Q: The target is a HEAT repeat domain-containing protein from Ignavibacteria.

Target sequence: MTKLILVLISLITFSTFAGNNKGDKVNDYAVASLIMGINSNNFGLRTSAAYMLGELKCEKGVIPLMRMLKSENREDARIVAALALFKIGNAKGIFAIKQAIKFDQSERVRRLCTNFYHAYSEKSTVIELLAHR

Starting nanobody, numbered sequentially like the target: QVQLVESGGGLVQPGGSLRLSCAASGFTFRLYEMNWYRQVPGQGLEWVTSILLDGITLYADSVKGRFTVSRDNPKSTVSLQMNSLKPEDTGVYYCMAVTWRRGPEQHWGQGTQVTVSS

Computed backbone of the complex, before any changes:
């Protein structure tokens, strides 16, 4: 109980230190905290941060997510990184997904990355065709 | 007045089952990713499982295949079904809610004791 209370106080202090500057969009503090969170030693925080970088389409998360896709020991963490990269849709991230199709040790990761890459490629092709009419 | 309240802990024999529940209030539950951690005697907090906003579930290797996490957004609850329990599963189980939308924000419950006696 005492150790948990001290952890909560520390987290509350961290949260109250950060100001909220905007009402309508993701502010710089939230983005910076996600970048710190993806590097956390706490697996739940790290994977939550990775997921949210994708949901919020944070371009600044692309390089950390590529590292996570390449270097995380757990296949489920690599899948979260790949999903986030797919949602962001940045060319570097999509390239990393394509590399994972060939080189990831997990058949499940390779299969999911194939699905992400295929879905991305078909979407981009349709958008390009409509844009050039 | 954020509150997370765990329930469902107790004493069970090896091989038994328990279902933990975590009731949330004071925040918009559907916007938070939910986690279960446990504190094993003599060790720090150990991550057990996560359930993300779109329903993706993650499990520690030590519990994979035995534990199932689920969430009910309308009821603001997350549940942990624990089957084939082992003495090493003994500990205090905490639920934790996290979001990043307005900066880092974590909420922890008070915990519920799970005891698996050999």
């Amino acid at each position: 109980m005492t150790k948990l209370i001290l952890v909560l106080i520390s987290l509350i202090t961290f949260s109250t230190f950060a100001g909220n500057n905007k009402g309508d969009k993701v502010n710089d503090y939230a983005v910076a905290s996600l970048i710190m969170g993806i590097n956390s030693n706490n697996f739940g925080l790290r994977t939550s941060a990775a997921y949210m970088l994708g949901e919020l389409k944070c371009e600044k998360g692309v390089i950390p997510l590529m590292r996570m896709l390449k270097s995380e020991n757990r296949e489920d963490a690599r899948i979260v990184a790949a999903l986030a990269l797919f949602k962001i849709g940045n060319a570097k991230g999509i390239f990393a997904i394509k590399q994972a199709i060939k080189f990831d040790q997990s058949e499940r990761v390779r299969r999911l990355c194939t699905n992400f890459y295929h879905a991305y490629s078909e979407k981009s092709t349709v958008i390009e065709l409509l844009a050039h009419r | 007045q954020v509150q997370l309240v765990e329930s469902g802990g107790g004493l069970v024999q090896p091989g038994g089952s328990l279902r933990l529940s975590c009731a949330a209030s004071g925040f918009t539950f559907r916007l938070y990713e939910m986690n279960w951690y446990r504190q094993v005697p003599g060790q720090g907090l150990e991550w057990v499982t996560s359930i993300l906003l779109d329903g993706i579930t993650l499990y520690a290797d030590s519990v994979k295949g035995r534990f199932t996490v689920s969430r009910d957004n309308p009821k603001s609850t997350v549940s942990l079904q624990m089957n084939s329990l082992k003495p090493e599963d003994t500990g205090v189980y905490y639920c934790m809610a996290v979001t990043w939308r307005r900066g880092p924000e974590q909420h922890w419950g008070q915990g519920t004791q799970v005891t698996v006696s050999s």

A: Every structure and every effect on binding here is a computed prediction, not a measurement.

Q: Is it true that changing the binder's isoleucine 56 to glutamate and valine 98 to alanine would leave binding unaffected?

A: No, predicted binding drops sharply. Ile56 only grazes target Leu83, and Val98 target Leu45 and Ser48, yet the variant has no reliable pose. Placing a charge beside leucine may hurt, but neither substitution is tested alone.

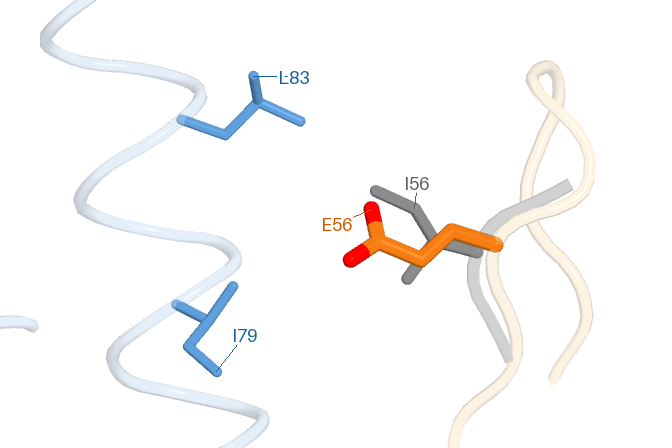
Isoleucine 56 to glutamate, overlaid on the earlier pose, with the old side chain gray, the new one orange, and target Ile79 and Leu83 blue. Here and below, any dashes link polar atoms that lie close in one sampled model; the text follows the consensus of the predictions, so the two can differ.

Q: Does aspartate 54 to asparagine undermine what the best design so far does well?

A: Yes, it badly undermines predicted binding. Asp54 rests against target Tyr51, hydrogen-bonds to it through its own backbone, and forms a salt bridge with target Lys87. Asn54 keeps only the packing, and the pose shifts. Their shapes are similar, so the charge probably matters.

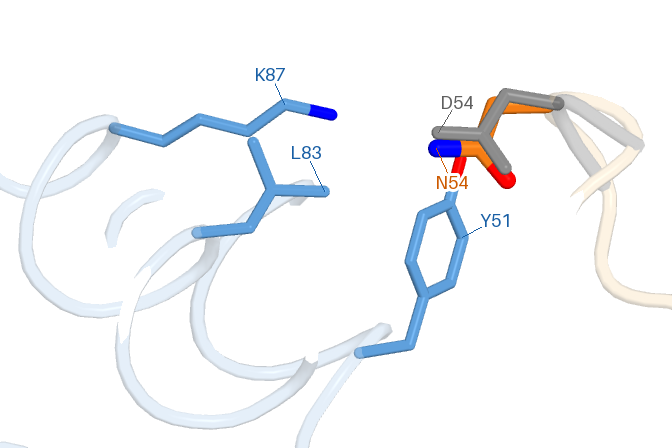
Aspartate 54 to asparagine, near target Tyr51, Leu83 and Lys87.

Q: Tell me what glutamine 106 to lysine does to affinity.

A: It lowers predicted affinity greatly. Gln106 lies against target Leu45, while the lysine variant cannot be placed with confidence. That hydrophobic neighbor may tolerate a neutral amide better than a charge.

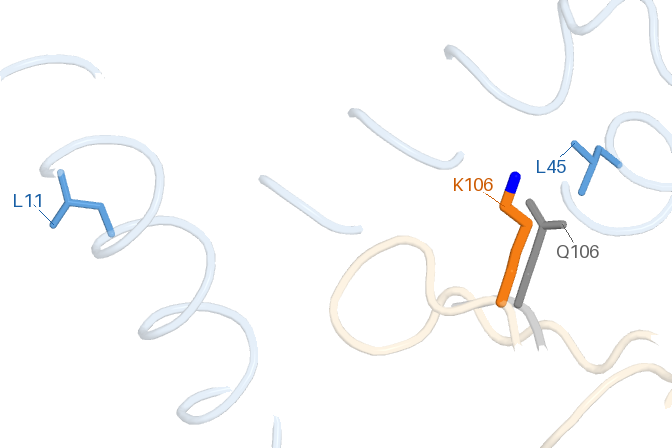
Glutamine 106 to lysine, with target Leu11 and Leu45.

Q: Quick check on aspartate 54 to leucine: gain, loss, or wash?

A: A large predicted loss, with no dependable pose. Leucine could in principle lean on target Tyr51, but it cannot pair with target Lys87, again suggesting a role for the carboxylate.

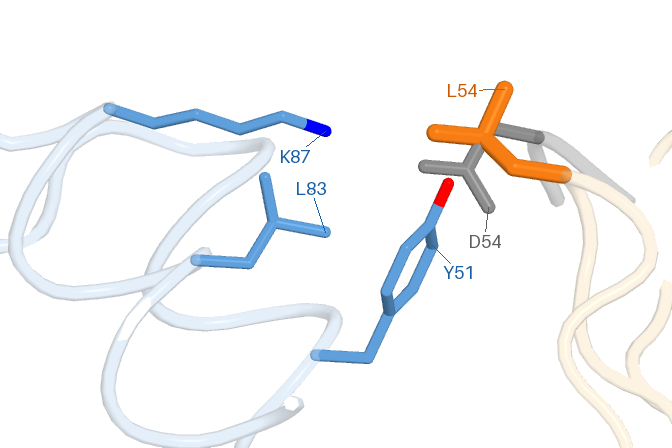
Aspartate 54 to leucine, near target Tyr51, Leu83 and Lys87.

Q: Does tryptophan 100 to leucine reduce affinity?

A: Yes, computed affinity falls steeply. In the CDR3 loop, Trp100 nestles among target Ser33, Leu34, Gly37, Leu45, Ala49 and Met52, and hydrogen-bonds to Ser48. The variant has no convincing pose. Leucine's side chain cannot make that bond and is probably too small for this space between helices.

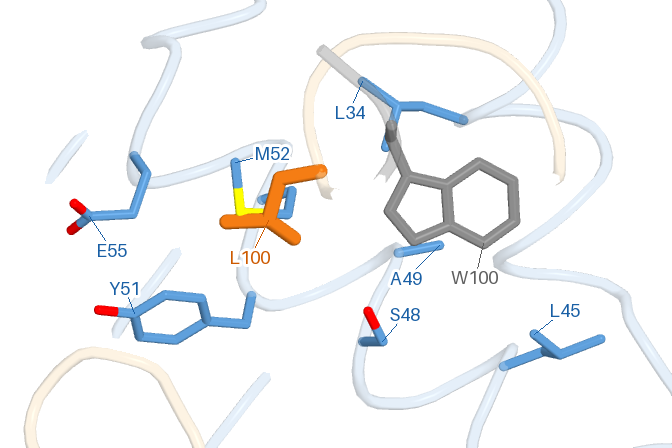
Tryptophan 100 to leucine, overlaid among target Leu34, Leu45, Ser48 and Met52.

Q: Would leucine 58 to lysine with glycine 103 to glutamate leave binding unaffected?

A: No, modelled binding weakens greatly, and the pose becomes uncertain. Leu58 covers target Phe43, Thr47, Asp76 and Val80, while Gly103 skims target Tyr29, Ala30 and Ser33. Lysine may suit the partly hydrophobic patch poorly, or glutamate may crowd the loop.

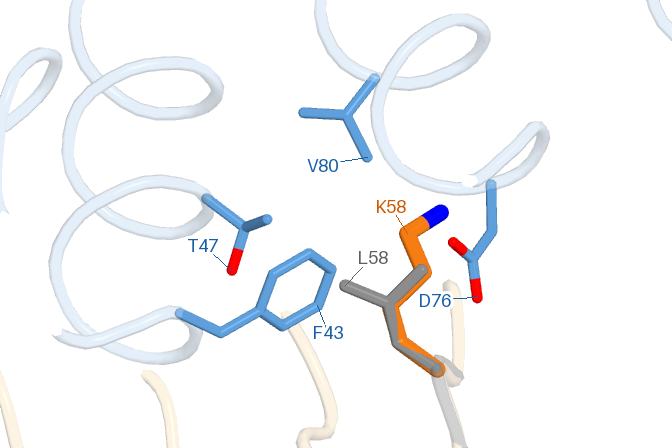
Leucine 58 to lysine, overlaid beside target Phe43, Thr47, Asp76 and Val80.

Q: Do aspartate 54 to serine and leucine 58 to aspartate undermine the best design so far?

A: Yes, predicted binding suffers severely, and no clear pose emerges. Serine lacks the charge that pairs with target Lys87, and Asp58 would replace hydrophobic packing with a like charge near target Asp76. Either could be responsible.

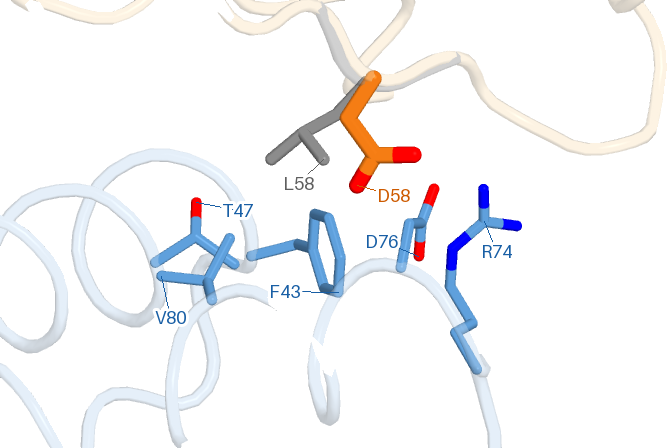
Leucine 58 to aspartate, overlaid beside target Phe43, Asp76 and Val80.

Q: Tell me what tryptophan 100 to leucine plus arginine 101 to methionine does to affinity.

A: It lowers expected affinity sharply. Both original residues touch target Met52, and the variant has no trustworthy placement. Leu100 is already damaging alone, so this step shows only that Met101 does not rescue it.

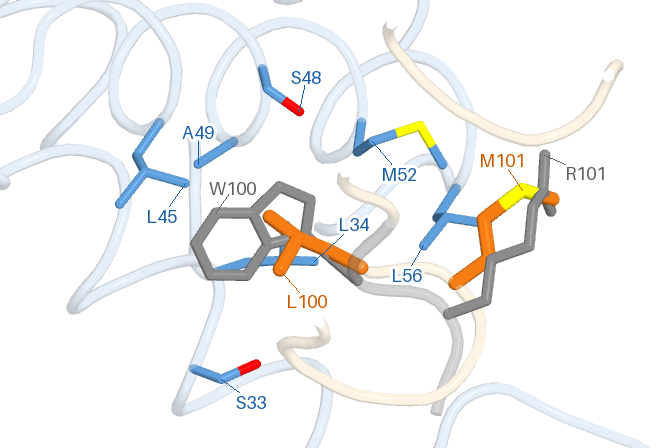
Tryptophan 100 to leucine and arginine 101 to methionine, overlaid near target Leu45, Ser48, Met52 and Leu56.

Q: Arginine 102 to isoleucine: gain, loss, or wash?

A: A heavy predicted loss. Arg102 only brushes target Asn20, Tyr29 and Ala30, yet isoleucine leaves the pose unresolved. Those faint contacts do not explain the result.

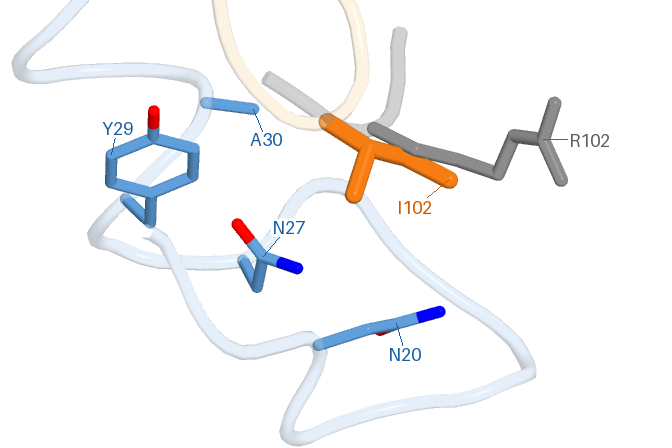
Arginine 102 to isoleucine, overlaid near target Asn20, Tyr29 and Ala30.

Q: Do leucine 53 to valine and aspartate 54 to tyrosine reduce affinity?

A: Yes, greatly, in the prediction. Both original CDR2 residues press against target Tyr51, and the variant cannot be positioned reliably. Valine's shorter reach could contribute, as could exchanging the charged partner of target Lys87 for a bulky ring.

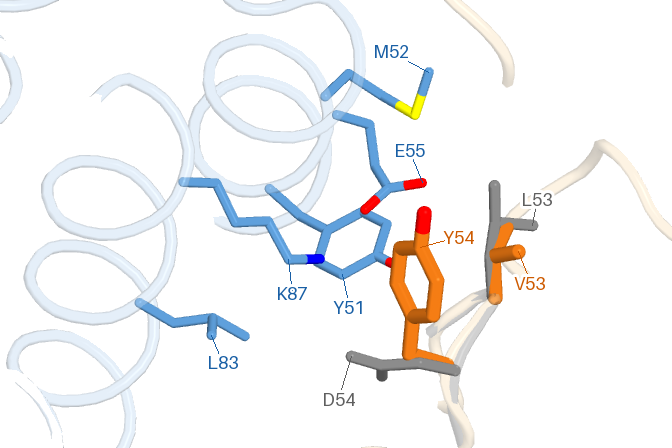
Leucine 53 to valine and aspartate 54 to tyrosine, overlaid near target Tyr51 and Lys87.

Q: Is it true that leucine 53 to tyrosine with tyrosine 59 to tryptophan would leave binding unaffected?

A: No, computed binding drops a long way, leaving the pose in doubt. Leu53 contacts target Tyr51, and the backbone of Tyr59 hydrogen-bonds to target Arg74. Both replacements are larger, so crowding at either site is plausible.

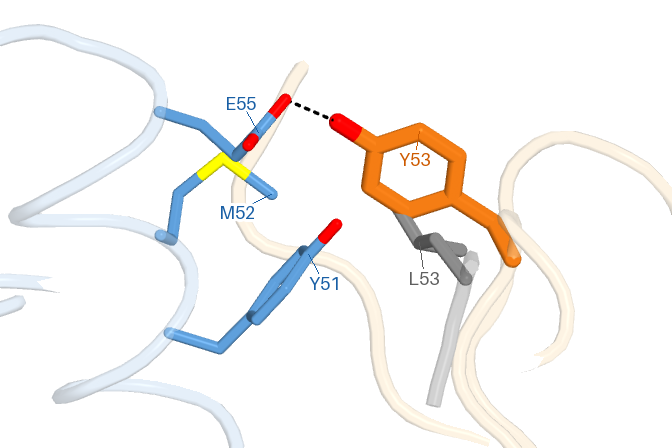
Leucine 53 to tyrosine, near target Tyr51, Met52 and Glu55.

Q: Do glutamate 33 to glutamine and proline 104 to leucine undermine the best design so far?

A: No, they build on it, improving predicted binding. The binder's Glu33 hydrogen-bonds to target Ser48 and lies against Ser48, Tyr51 and Met52. Gln33 stays against Ser48 but bonds to the backbone of target Gly44. Pro104 rests on target Tyr29 and Ser33, whereas Leu104 just grazes target Ser33 and Leu45. A neutral residue at binder position 33 may suit this uncharged surface, though the step cannot separate the substitutions. Both carry forward.

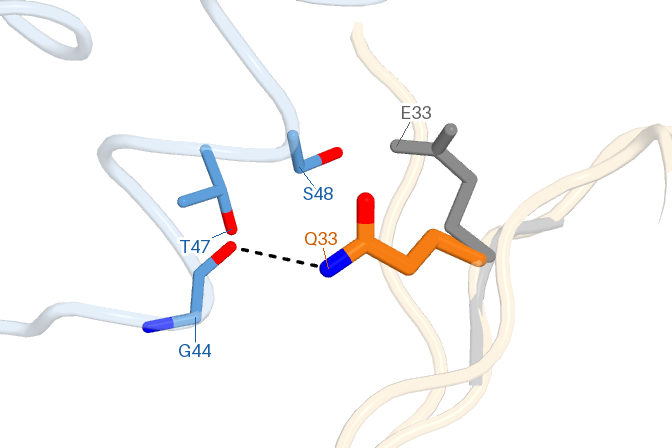
Glutamate 33 to glutamine, with the old binder overlaid on the new pose, near target Gly44, Thr47 and Ser48.

Q: Tell me what asparagine 35 to alanine does to affinity.

A: It raises predicted affinity greatly. Asn35 hardly reaches target Gly44, and Ala35 makes no lasting contact, but the neighbors rearrange. The binder's Gln33 moves its hydrogen bond from target Gly44 to Ser48, and binder Trp47 settles onto Gly44. Meanwhile, binder Tyr37 loses its bond to the Gly44 backbone, and binder Val98 its packing against target Leu45. The smaller residue may let the surrounding surface seat better. Ala35 is kept.

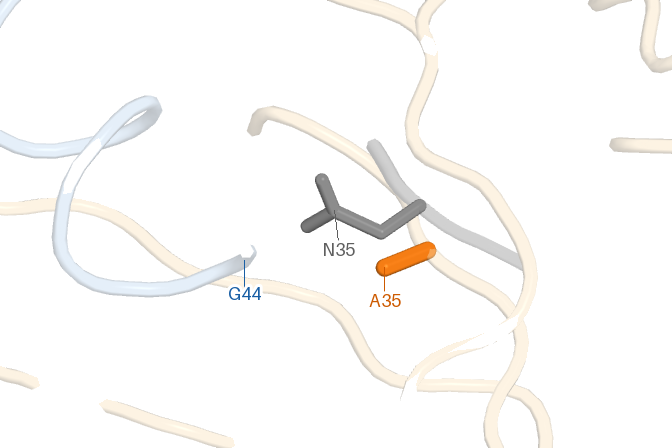
Asparagine 35 to alanine, near target Gly44.

Q: Quick check on glutamine 33 to arginine with leucine 104 to isoleucine: gain, loss, or wash?

A: A large modelled loss, with no credible pose. Gln33 now hydrogen-bonds to both the side chain and backbone of target Ser48, and the backbone of Leu104 bonds to target Ser33. Arginine's length and charge may not fit, or isoleucine's branching may distort the loop.

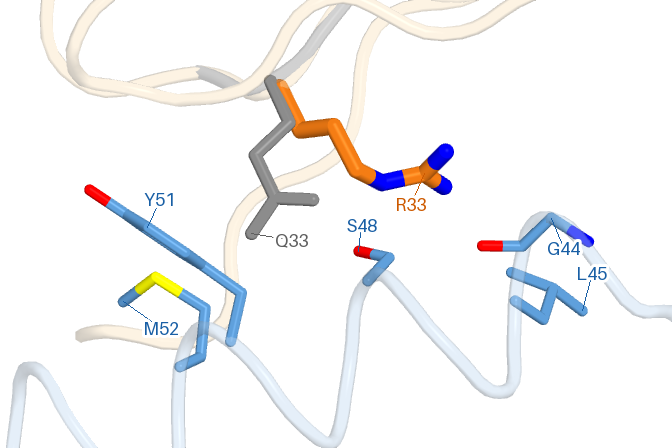
Glutamine 33 to arginine, overlaid near target Gly44, Ser48, Tyr51 and Met52.

Q: Does glutamine 33 to leucine reduce affinity?

A: No, predicted affinity stays about the same. Leu33 gives up the hydrogen bonds to target Ser48 but lies against Ser48, Tyr51 and Met52, so hydrophobic contact may compensate. Gln33 stays.

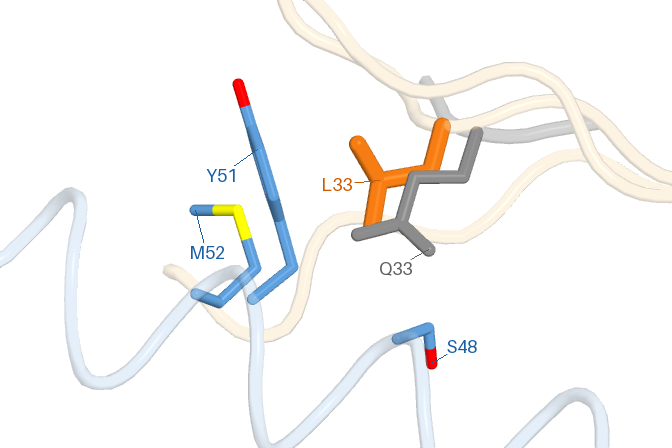
Glutamine 33 to leucine, beside target Ser48, Tyr51 and Met52.

Q: Would leucine 52 to alanine leave binding unaffected?

A: Yes, predicted binding is essentially unchanged. Alanine touches target Tyr51, as leucine does. The binder's Gln33 gains contact with that ring, while its Asp54 loses the backbone bond to Tyr51 and sits near the like charge of target Glu55. These changes may offset each other. Leu52 stays.

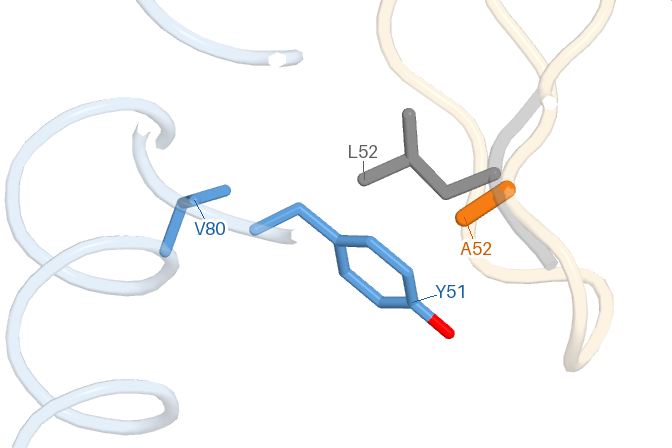
Leucine 52 to alanine, near target Tyr51 and Val80.

Q: Do leucine 58 to glutamate and tyrosine 59 to leucine undermine the best design so far?

A: Yes, expected binding is far weaker, with no reliable pose. Leu58 sits against target Thr47, Asp76 and Val80, where glutamate could be repelled. Tyr59 bonds to target Arg74 through its backbone, which leucine could also do, but losing the ring may still contribute.

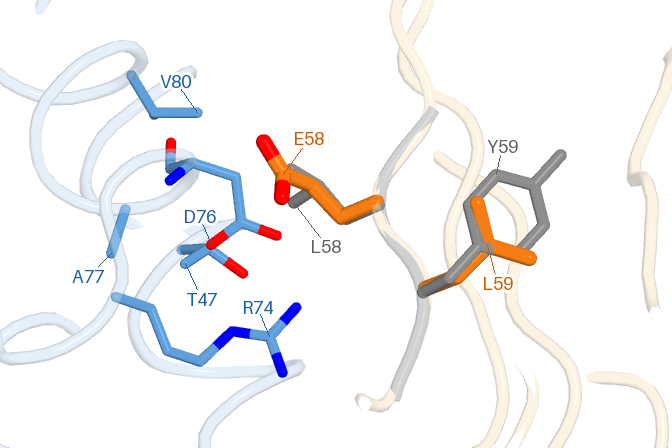
Leucine 58 to glutamate and tyrosine 59 to leucine, overlaid near target Thr47, Arg74, Asp76 and Val80.

Q: Which design is best overall?

A: The one combining glutamate 33 to glutamine, asparagine 35 to alanine and proline 104 to leucine. It is predicted to bind far better than the start, with a confidently modelled interface.

Its sequence: QVQLVESGGGLVQPGGSLRLSCAASGFTFRLYQMAWYRQVPGQGLEWVTSILLDGITLYADSVKGRFTVSRDNPKSTVSLQMNSLKPEDTGVYYCMAVTWRRGLEQHWGQGTQVTVSS

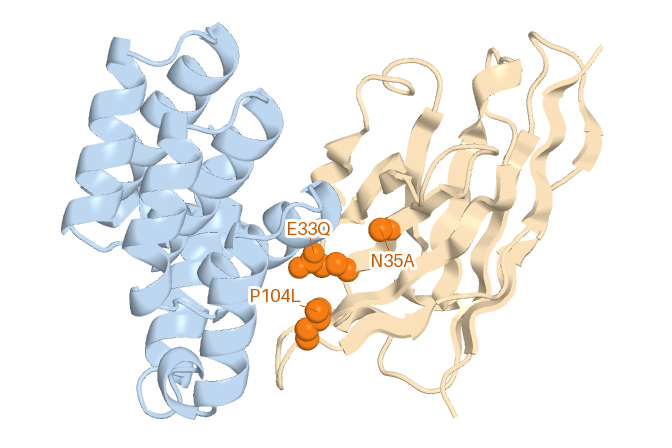
The final complex, with the target pale blue, the binder pale orange and the substituted side chains as orange spheres.

Q: What does this target want from a binder?

A: The predictions favor tryptophan at binder position 100, filling the space by target Leu34, Leu45 and Met52, and aspartate at 54, beside target Tyr51. At binder position 33, glutamine and leucine, both uncharged, serve about equally against target Ser48. Alanine is favored over asparagine at 35 and tolerated at 52. The binder's Tyr37, Trp47 and Asp61 add framework contacts to target Asn42, Phe43 and Arg74, respectively.

They also favor retaining the binder's Arg102 and Gln106, along with Leu53 and Leu58, although those leucines change only in paired substitutions. They argue against shrinking Trp100, removing the charge of Asp54 or putting lysine at 106, and, less certainly, against a charge at binder position 33 or 58.